# Side-chain changes in a minibinder against a Bacillaceae ABC transporter related protein

The surface this binder covers is a largely hydrophobic patch on an ABC transporter related protein from Bacillaceae, where a helix rich in leucine and phenylalanine adjoins a loop bearing a tyrosine. All structures and binding outcomes here are predictions, untested by experiment.

Target sequence: MLFNNVNIEIDQNSIVRLYGKNGSGKTTLLKIIANIIDDPHLSYELWFFGEKLSFADIRKRRVFVGDSPVFYEELTMEQNIQFYNLLFHYGPVFSKQVYEYCKKFDVDAYKNEQVKNLSLGTRQKIFLSINLSIPSELVLLDEPFNSLDTSSRKVLSDIITQSKQKTFVIVSHEKEASLSFTHELNSENWQLKSLNNTNGGVGE

Starting binder, 78 residues: PYFLKQDLGPRIQIKIELELEAEQRRANAAKGGGPESFPPKTRELLKKVTKIDRERSKKFGDKEIDDMLDELEDYLNQ

Computed backbone of the complex, before any changes:
């Protein structure tokens, strides 16, 4: 059993590092919070922003980024962005933000390339750019730093830090040096620990 | 969104996409529009996505998905 009598409360605007052994339930927790998994063997209660929200309401207010980028690989980078924008009615601000993040990751030149022709690292940077541009209040990232080089880790860390109105839960094996987490969550005991009491943090 | 992993349940992913596309068609029809009210690039994009989803759905044998794809194709080819 991955979970036994677990209670977790995350404050708004927190940047939480979720860490622990593989197979300890980190990805499962993110998928439960994202309301992607409905496992009949688990009993849990979810409260978002002080309320029990419907699946449709939660979906509009949260983003989940798994460990592998997912695209229509036969389409170009631009066509994938256009499809997401069409499907969710994000408008021109979304597309502009996606390309601004892609430029910071140095992948904006690939817009006319079919995604199937791009490296995994390039696909991950584009995928992060898309998902971080979605209007959301809760962002769930599963190992987002693993496939990134040093400069791209800095870019991602800056984007996360500058996203003042979002709450992040990030599965990360190593503590990313360029990102100041506010809390840590250990998947072996599910205890949330504050990191920014008086030391090392920038207060909000 | 629901595109986060390949093992996330592509059958469910396709159904969600088709439901959202159907909402677009209904909203457009409420304004008196038809498929021609979409920009040509958008119509071509939707046709490409539909073909890809049709190929992906072959391994599911899901009549509901097939019916939704038929409806979308009929709409786009008006």
């Amino acid at each position: 059993m991955l979970f036994n009598n677990v209670n977790i409360e995350i404050d708004q605007n927190s940047i939480v590092r979720l860490y622990g052994k593989n197979g300890s339930g980190k990805t499962t927790l993110l998928k439960i919070i994202a309301n992607i998994i409905d496992d009949p063997h688990l009993s849990y209660e979810l409260w978002f922003f002080g309320e029990k929200l419907s699946f449709a309401d939660i979906r509009k207010r949260r983003v989940f980024v798994g460990d592998s980028p997912v695209f229509y690989e036969e389409l170009t980078m631009e066509q994938n962005i256009q499809f997401y924008n069409l499907l969710f009615h994000y408008g021109p601000v979304f597309s502009k933000q996606v390309y601004e993040y892609c430029k910071k990751f140095d992948v904006d030149a690939y817009k006319n390339e079919q995604v199937k022709n791009l490296s995994l690292g390039t696909r991950q940077k584009i995928f992060l750019s898309i998902n971080l541009s979605i209007p959301s209040e809760l962002v769930l990232l599963d190992e987002p730093f693993n496939s990134l080089d040093t400069s791209s880790r800095k870019v991602l860390s800056d984007i996360i830090t500058q996203s003042k109105q979002k709450t992040f839960v990030i599965v990360s094996h190593e503590k990313e040096a360029s990102l100041s987490f506010t809390h840590e969550l250990n998947s072996e005991n599910w205890q949330l620990k504050s990191l920014n009491n008086t030391n090392g943090g920038v207060g909000e | 969104p629901y595109f986060l992993k390949q093992d996330l349940g592509p059958r469910i992913q396709i159904k969600i996409e088709l439901e959202l596309e159907a909402e677009q068609r209904r909203a457009n029809a409420a304004k008196g529009g038809g498929p021609e009210s979409f920009p040509p690039k958008t119509r071509e994009l939707l046709k490409k996505v539909t073909k890809i989803d049709r190929e992906r759905s072959k391994k599911f044998g899901d009549k509901e998905i097939d019916d939704m794809l038929d409806e979308l194709e009929d709409y786009l080819n008006q």

The binder's first helix sets Glu17 against target Tyr72 and Leu20 against target Leu87 and Phe88. Its second helix runs across the target from Leu86 to Tyr72, while its N-terminal loop reaches target Tyr84 and Phe127. Each variant is compared with its parent, the best design up to that point.

## Variant 1: E17T

E17T, in the first helix, ranks lower than the starting design. Binder Glu17 lies against target Tyr72 and hydrogen bonds to it, whereas the threonine variant has no reliably predicted pose. A shorter side chain may fail to maintain that link in this background.

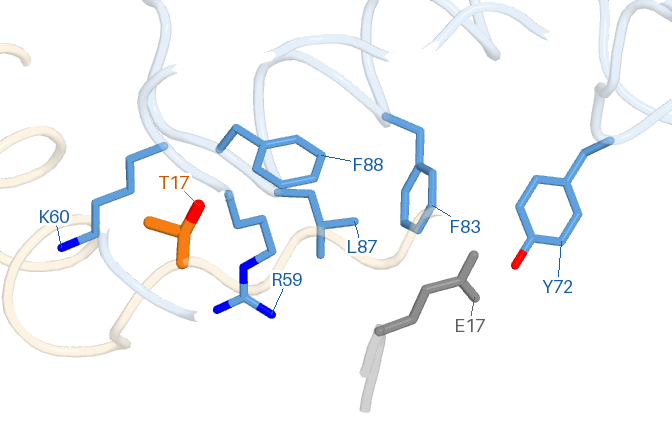
E17T laid onto the parent's pose, with the old side chain gray, the new one orange and target residues, including Tyr72, Phe83 and Leu87, blue. Only one of the repeated predictions is pictured each time, with dashes for its possible hydrogen bonds; the text follows the consensus of the predictions, so the two can differ.

## Variant 2: L4P

Computed binding goes down with L4P, in the N-terminal loop. Binder Leu4 rests on target Phe127, and with proline the binder can no longer be placed with confidence. Proline both shortens the hydrophobic reach and restricts the backbone, and either could be responsible.

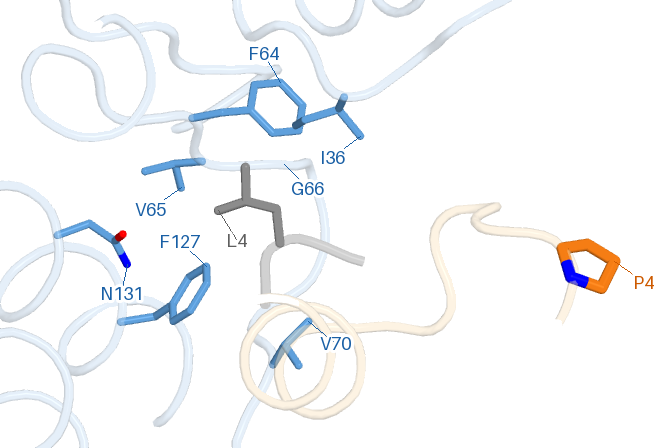
L4P superposed on the parent's pose, near target Phe64, Val70 and Phe127.

## Variant 3: K5N

K5N, at the next loop position, leaves the ranking about where it was. Binder Lys5 only grazes target Val70, and asparagine finds no lasting partner, so little seems to be at stake. Binder Glu17 picks up a contact with target Leu87, without evident benefit.

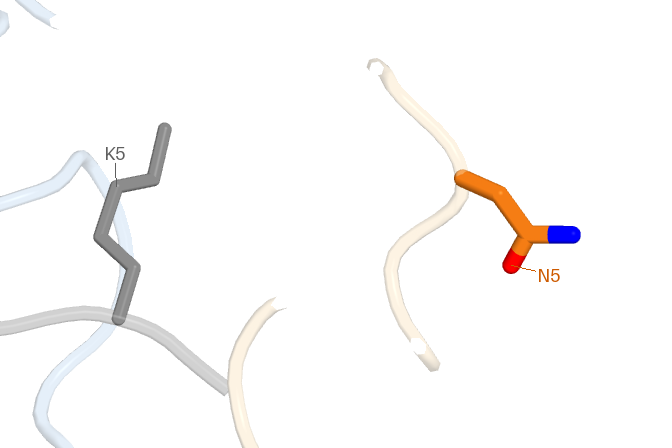
K5N with the parent laid onto the new pose and no target residue near enough to draw.

## Variant 4: R56K

The predicted effect of R56K, in the second helix, is negative. Binder Arg56 lies against target Tyr72, and the lysine variant yields no trustworthy pose. Arginine's flat guanidinium group suits an aromatic neighbor, and this parent may depend on that fit.

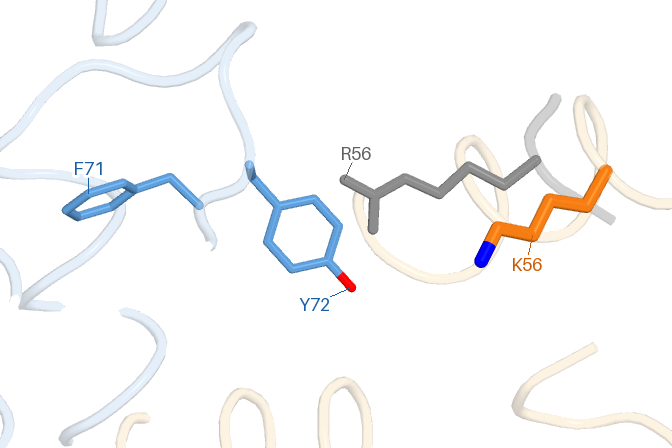
R56K placed on the parent's pose, beside target Phe71 and Tyr72.

## Variant 5: K5R

K5R makes essentially no difference to computed binding. The binder's loop trades a marginal contact with target Val70 for arginine resting on target Ile36. The charge is preserved, and the new contact apparently adds too little to matter.

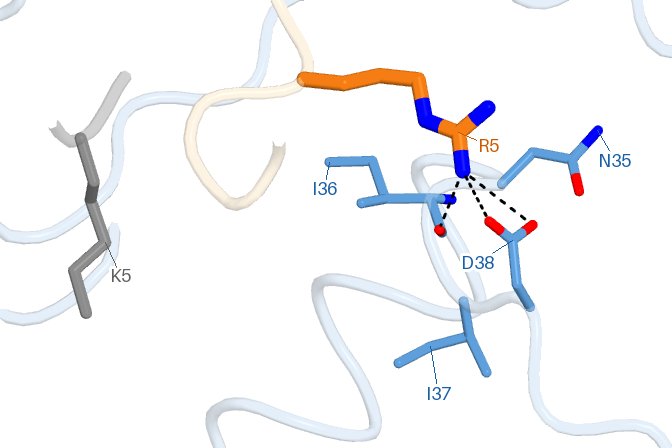
K5R with the parent laid onto the new pose, alongside target Asn35, Ile36, Ile37 and Asp38.

## Variant 6: E21D

E21D, in the first helix, is computed to be unfavorable. Binder Glu21 leans on target Leu87, but with aspartate the pose becomes uncertain. Removing a methylene leaves less nonpolar chain beneath the charge, which probably makes a poorer partner for leucine.

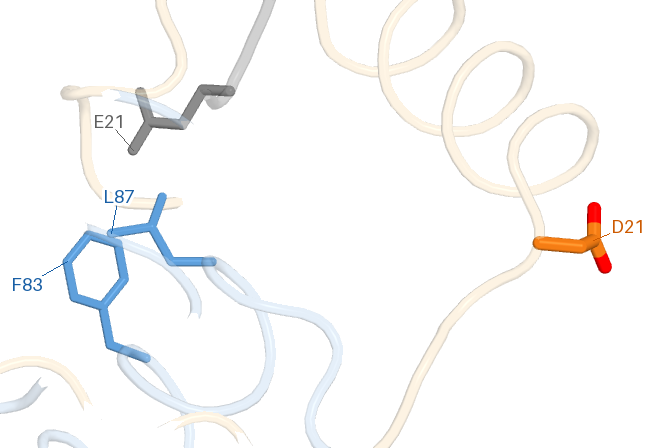
E21D overlaid on the parent's pose, with target Phe83 and Leu87.

## Variant 7: V49W

With V49W, in the second helix, the modelled interface deteriorates. Binder Val49 fits against target Tyr72 and Phe83, and no dependable pose emerges with tryptophan. The likely reason is that an indole is too large for this space. The starting design is still the parent.

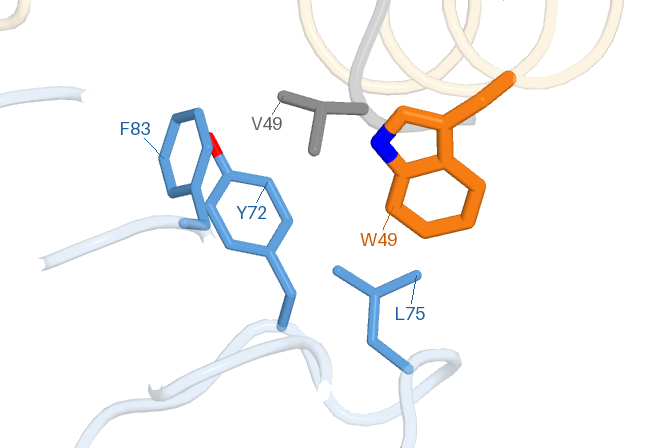
V49W laid onto the parent's pose, among target Tyr72, Leu75 and Phe83.

## Variant 8: T42D

Computed binding goes up with T42D, in the second helix, and this variant becomes the parent. Threonine and aspartate both touch target Leu86, although the pose shifts. The added negative charge may favor the new placement, but the contacts alone do not explain the gain.

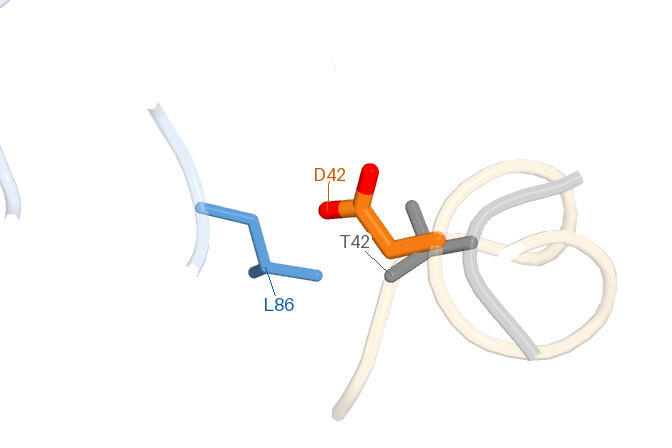
T42D beside target Leu86.

## Variant 9: E21M

E21M ranks higher and is carried forward. Binder Met21 only brushes target Leu87, where glutamate made fuller contact, while binder Asp42 gains a hydrogen bond to target Gln82. Taken with E21D, this suggests that a long, uncharged side chain suits these hydrophobic surroundings, though the benefit may come partly through the new bond.

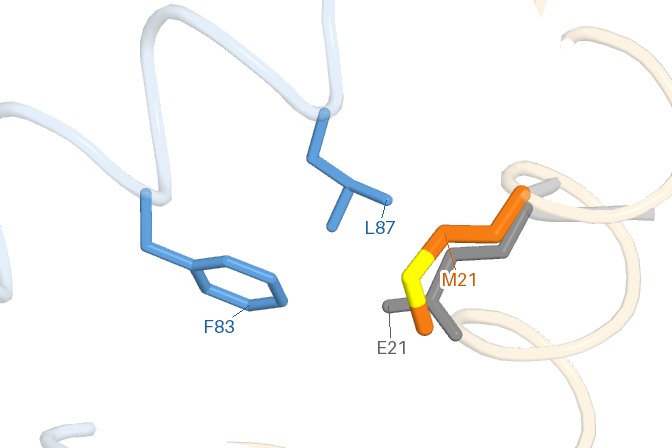
E21M with target Phe83 and Leu87.

## Variant 10: K5N

On the T42D/E21M parent, the predicted effect of K5N is roughly neutral, and it is not kept. Binder Lys5 has no stable contact here, whereas Asn5 hydrogen bonds to target Asn131 and the Phe64 backbone and touches target Phe127. In the shifted pose, binder Tyr2 meets target Arg59 and binder Leu45 meets target Leu75, but binder Gln24 loses its bond to the target's Leu87 backbone. The gains and losses may cancel.

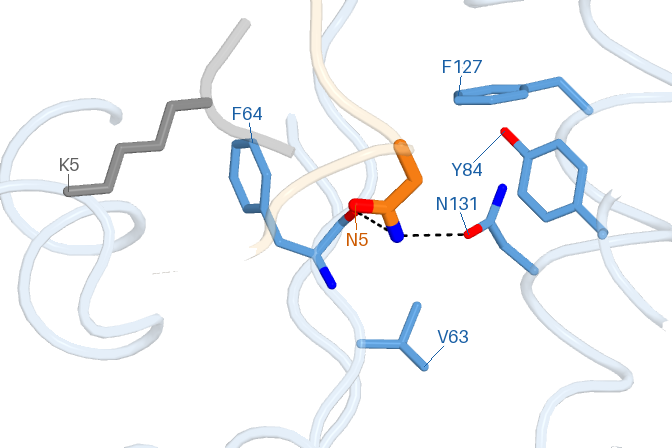
K5N with the parent laid onto the new pose, near target Phe64, Phe127 and Asn131.

## Variant 11: Q24V

Q24V, in the first helix, has a negative predicted effect. Binder Gln24 hydrogen bonds to target His89 and to the backbone of target Leu86 and Leu87. Valine still touches His89, but its side chain cannot form those bonds, which plausibly accounts for the drop. The pose moves, bringing binder Gln6 onto target Phe64 and binder Asp7 into a salt bridge with target Lys31, without making up the loss.

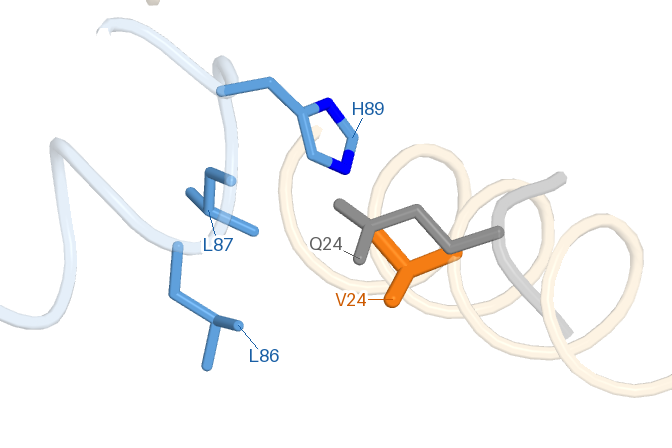
Q24V next to target Leu86, Leu87 and His89.

## Variant 12: D42N

Computed binding goes down sharply with D42N. Asparagine stays against target Leu86 but loses aspartate's hydrogen bond to target Gln82. The pose shifts and the first helix loosens: binder Glu17 no longer packs against target Tyr72 or Leu87, and binder Leu20 also leaves Leu87. Since aspartate and asparagine are nearly the same size, the carboxylate itself appears to matter.

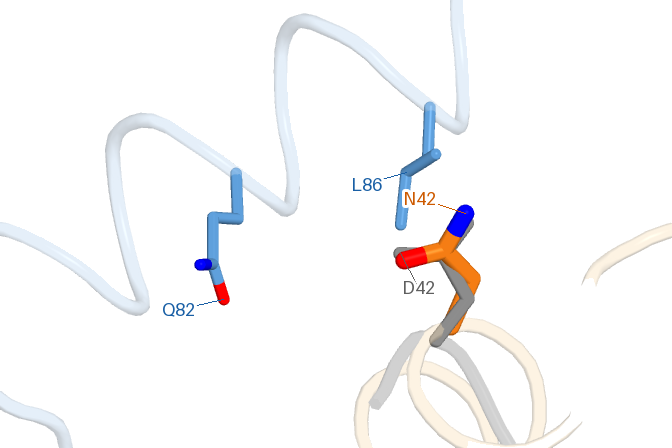
D42N with target Gln82 and Leu86.

## Variant 13: E23K

The charge reversal E23K, in the first helix, ranks lower. Neither glutamate nor lysine makes a persistent contact with the target, so the contacts offer no explanation. Longer-range electrostatics or an effect within the binder is possible.

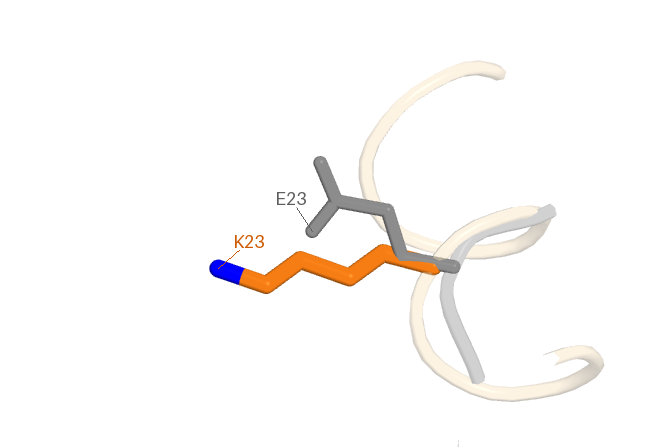
E23K, with no target residue close enough to be shown.

## Variant 14: R56K

On this parent, R56K leaves computed binding about level, and arginine stays. Binder Arg56 lies on target Tyr72 and forms a salt bridge with target Glu74, while lysine only skims both. The pose shifts and binder Leu4 gains target Tyr84. That contact, or the support of Asp42 and Met21, may cushion a mutation the starting design did not tolerate.

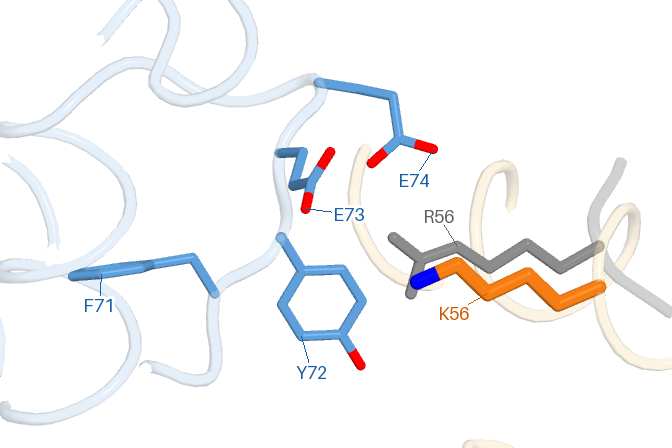
R56K beside target Phe71, Tyr72, Glu73 and Glu74.

## Variant 15: K5N/D7Y/E17T

The modelled interface improves with K5N/D7Y/E17T, and all three mutations pass into the new parent. In the binder's loop, Lys5 and Asp7 had no regular partners. Now Asn5 touches target Phe64, and Tyr7 nestles among target Thr27, Lys31, Ile36 and Phe64. In the first helix, Thr17 keeps target Phe83 but gives up glutamate's contacts with target Tyr72 and Leu87.

As the pose shifts, binder Pro1, Tyr2 and Leu4 reach target Phe88, Arg59 and Tyr84, respectively. A better anchored loop, helped by the broad tyrosine ring, may outweigh the losses at position 17. D7Y is never tested alone, however, so no single mutation can take the credit.

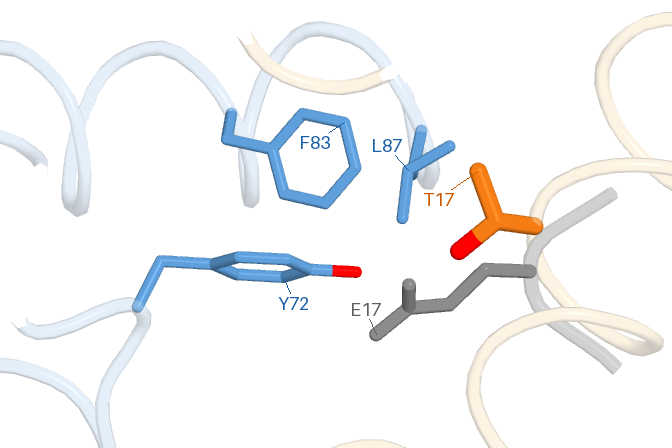
The E17T mutation with target Tyr72, Phe83 and Leu87.

## Variant 16: L4I/Q6N/D42W

L4I/Q6N/D42W is computed to be unfavorable. Binder Ile4 loses leucine's contact with target Tyr84. Binder Gln6 hydrogen bonds to target Asp67 and the backbone of Asp67 and Ser68, whereas the shorter Asn6 scarcely reaches target Ser68 and Val70. Binder Trp42 spreads over target Phe83, Leu86 and Leu87 but forfeits the bond to target Gln82.

The altered pose adds a hydrogen bond from binder Gln13 to target Tyr84, yet breaks binder Lys41's salt bridge with target Glu78 and lifts binder Pro1 and Asn5 off target Phe88 and Phe64. Any of the three mutations could be at fault.

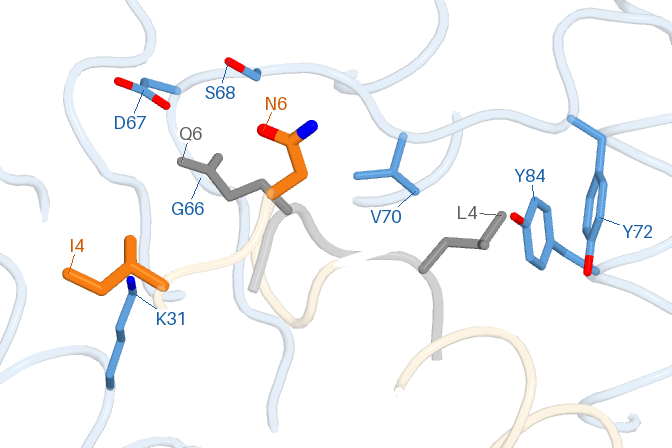
Q6N and L4I near target Asp67, Ser68, Val70 and Tyr84.

## Variant 17: Q24V

With K5N/D7Y/E17T in place, the predicted effect of Q24V is positive, and it is kept. Glutamine's hydrogen bonds to target His89 and the Leu86 backbone give way to valine's nonpolar contact with target Leu86 and Leu87. Binder Met21 leaves Leu87, but the loop gains: the Pro1 backbone bonds to target Arg62, Phe3 meets target Tyr84, and Leu4 meets target Phe71.

In variant 11, valine reached only target His89. The opposite outcome probably reflects a pose that now offers it hydrophobic partners.

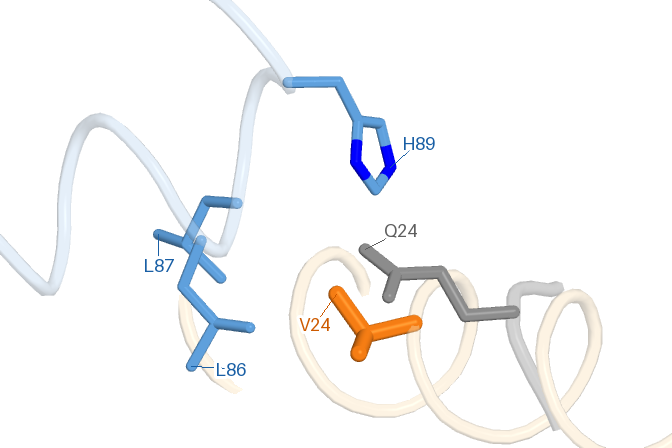
Q24V with target Leu86, Leu87 and His89.

## Variant 18: L4N

L4N ranks far lower. Binder Leu4 now sits in a cluster of target Val70, Phe71, Tyr72 and Tyr84, and asparagine exchanges this for a hydrogen bond to the target's Phe64 backbone. Binder Pro1 loses target Arg62 and Ile134, and binder Gln6 loses its bond to the target's Asp67 backbone, though it gains Val70. Leucine seems to be a hydrophobic anchor that positions the loop around it.

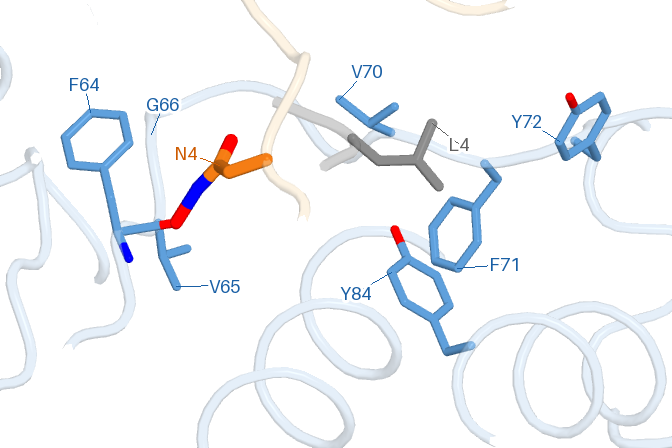
L4N among target Phe64, Val70, Phe71, Tyr72 and Tyr84.

## The resulting design

The best design is variant 17, which carries K5N/D7Y/E17T/E21M/Q24V/T42D. It ranks far higher than the start, and its interface is predicted with confidence.

Final sequence: PYFLNQYLGPRIQIKITLELMAEVRRANAAKGGGPESFPPKDRELLKKVTKIDRERSKKFGDKEIDDMLDELEDYLNQ

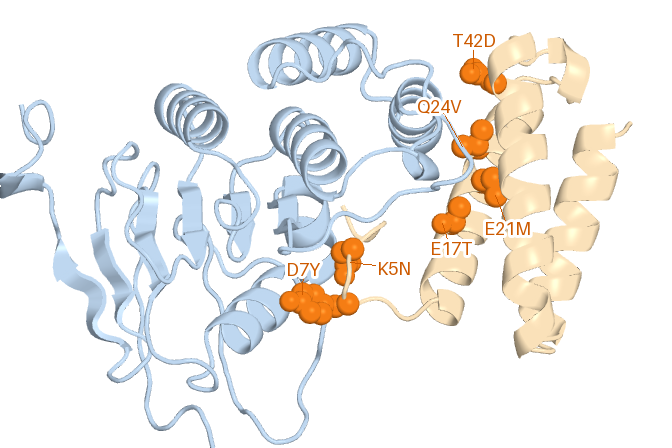
The whole final complex, with the target pale blue, the binder pale orange and side chains that differ from the start as orange spheres.

## What this target wants from a binder

The predictions favor hydrophobic coverage of target Phe83, Leu86, Leu87 and Phe88, supplied by binder Phe3, Leu20, Met21, Val24, Leu45 and Leu46. They also favor enclosing target Tyr72, here with a compact Val49, Ile52 and Arg56, and with hydrogen bonds from binder Thr17 and Asp53. Several of these positions are never varied, so their roles rest on modelled contacts alone. At binder position 42 the preferred residue is aspartate, bonded to target Gln82.

In the binder's loop, the best-ranked arrangement has Leu4 in the aromatic cluster, Gln6 reaching the backbone of target Asp67 and Ser68, and Tyr7 lying against target Ile36 and Phe64 while bonding to target Asp142.

The predictions argue against proline or asparagine at binder position 4, aspartate at 21, lysine at 23, asparagine at 42 and tryptophan at 49. Choices at 17, 24 and 56 depend on the rest of the binder, so a mutation disfavored on one parent is worth reassessing once the pose has moved.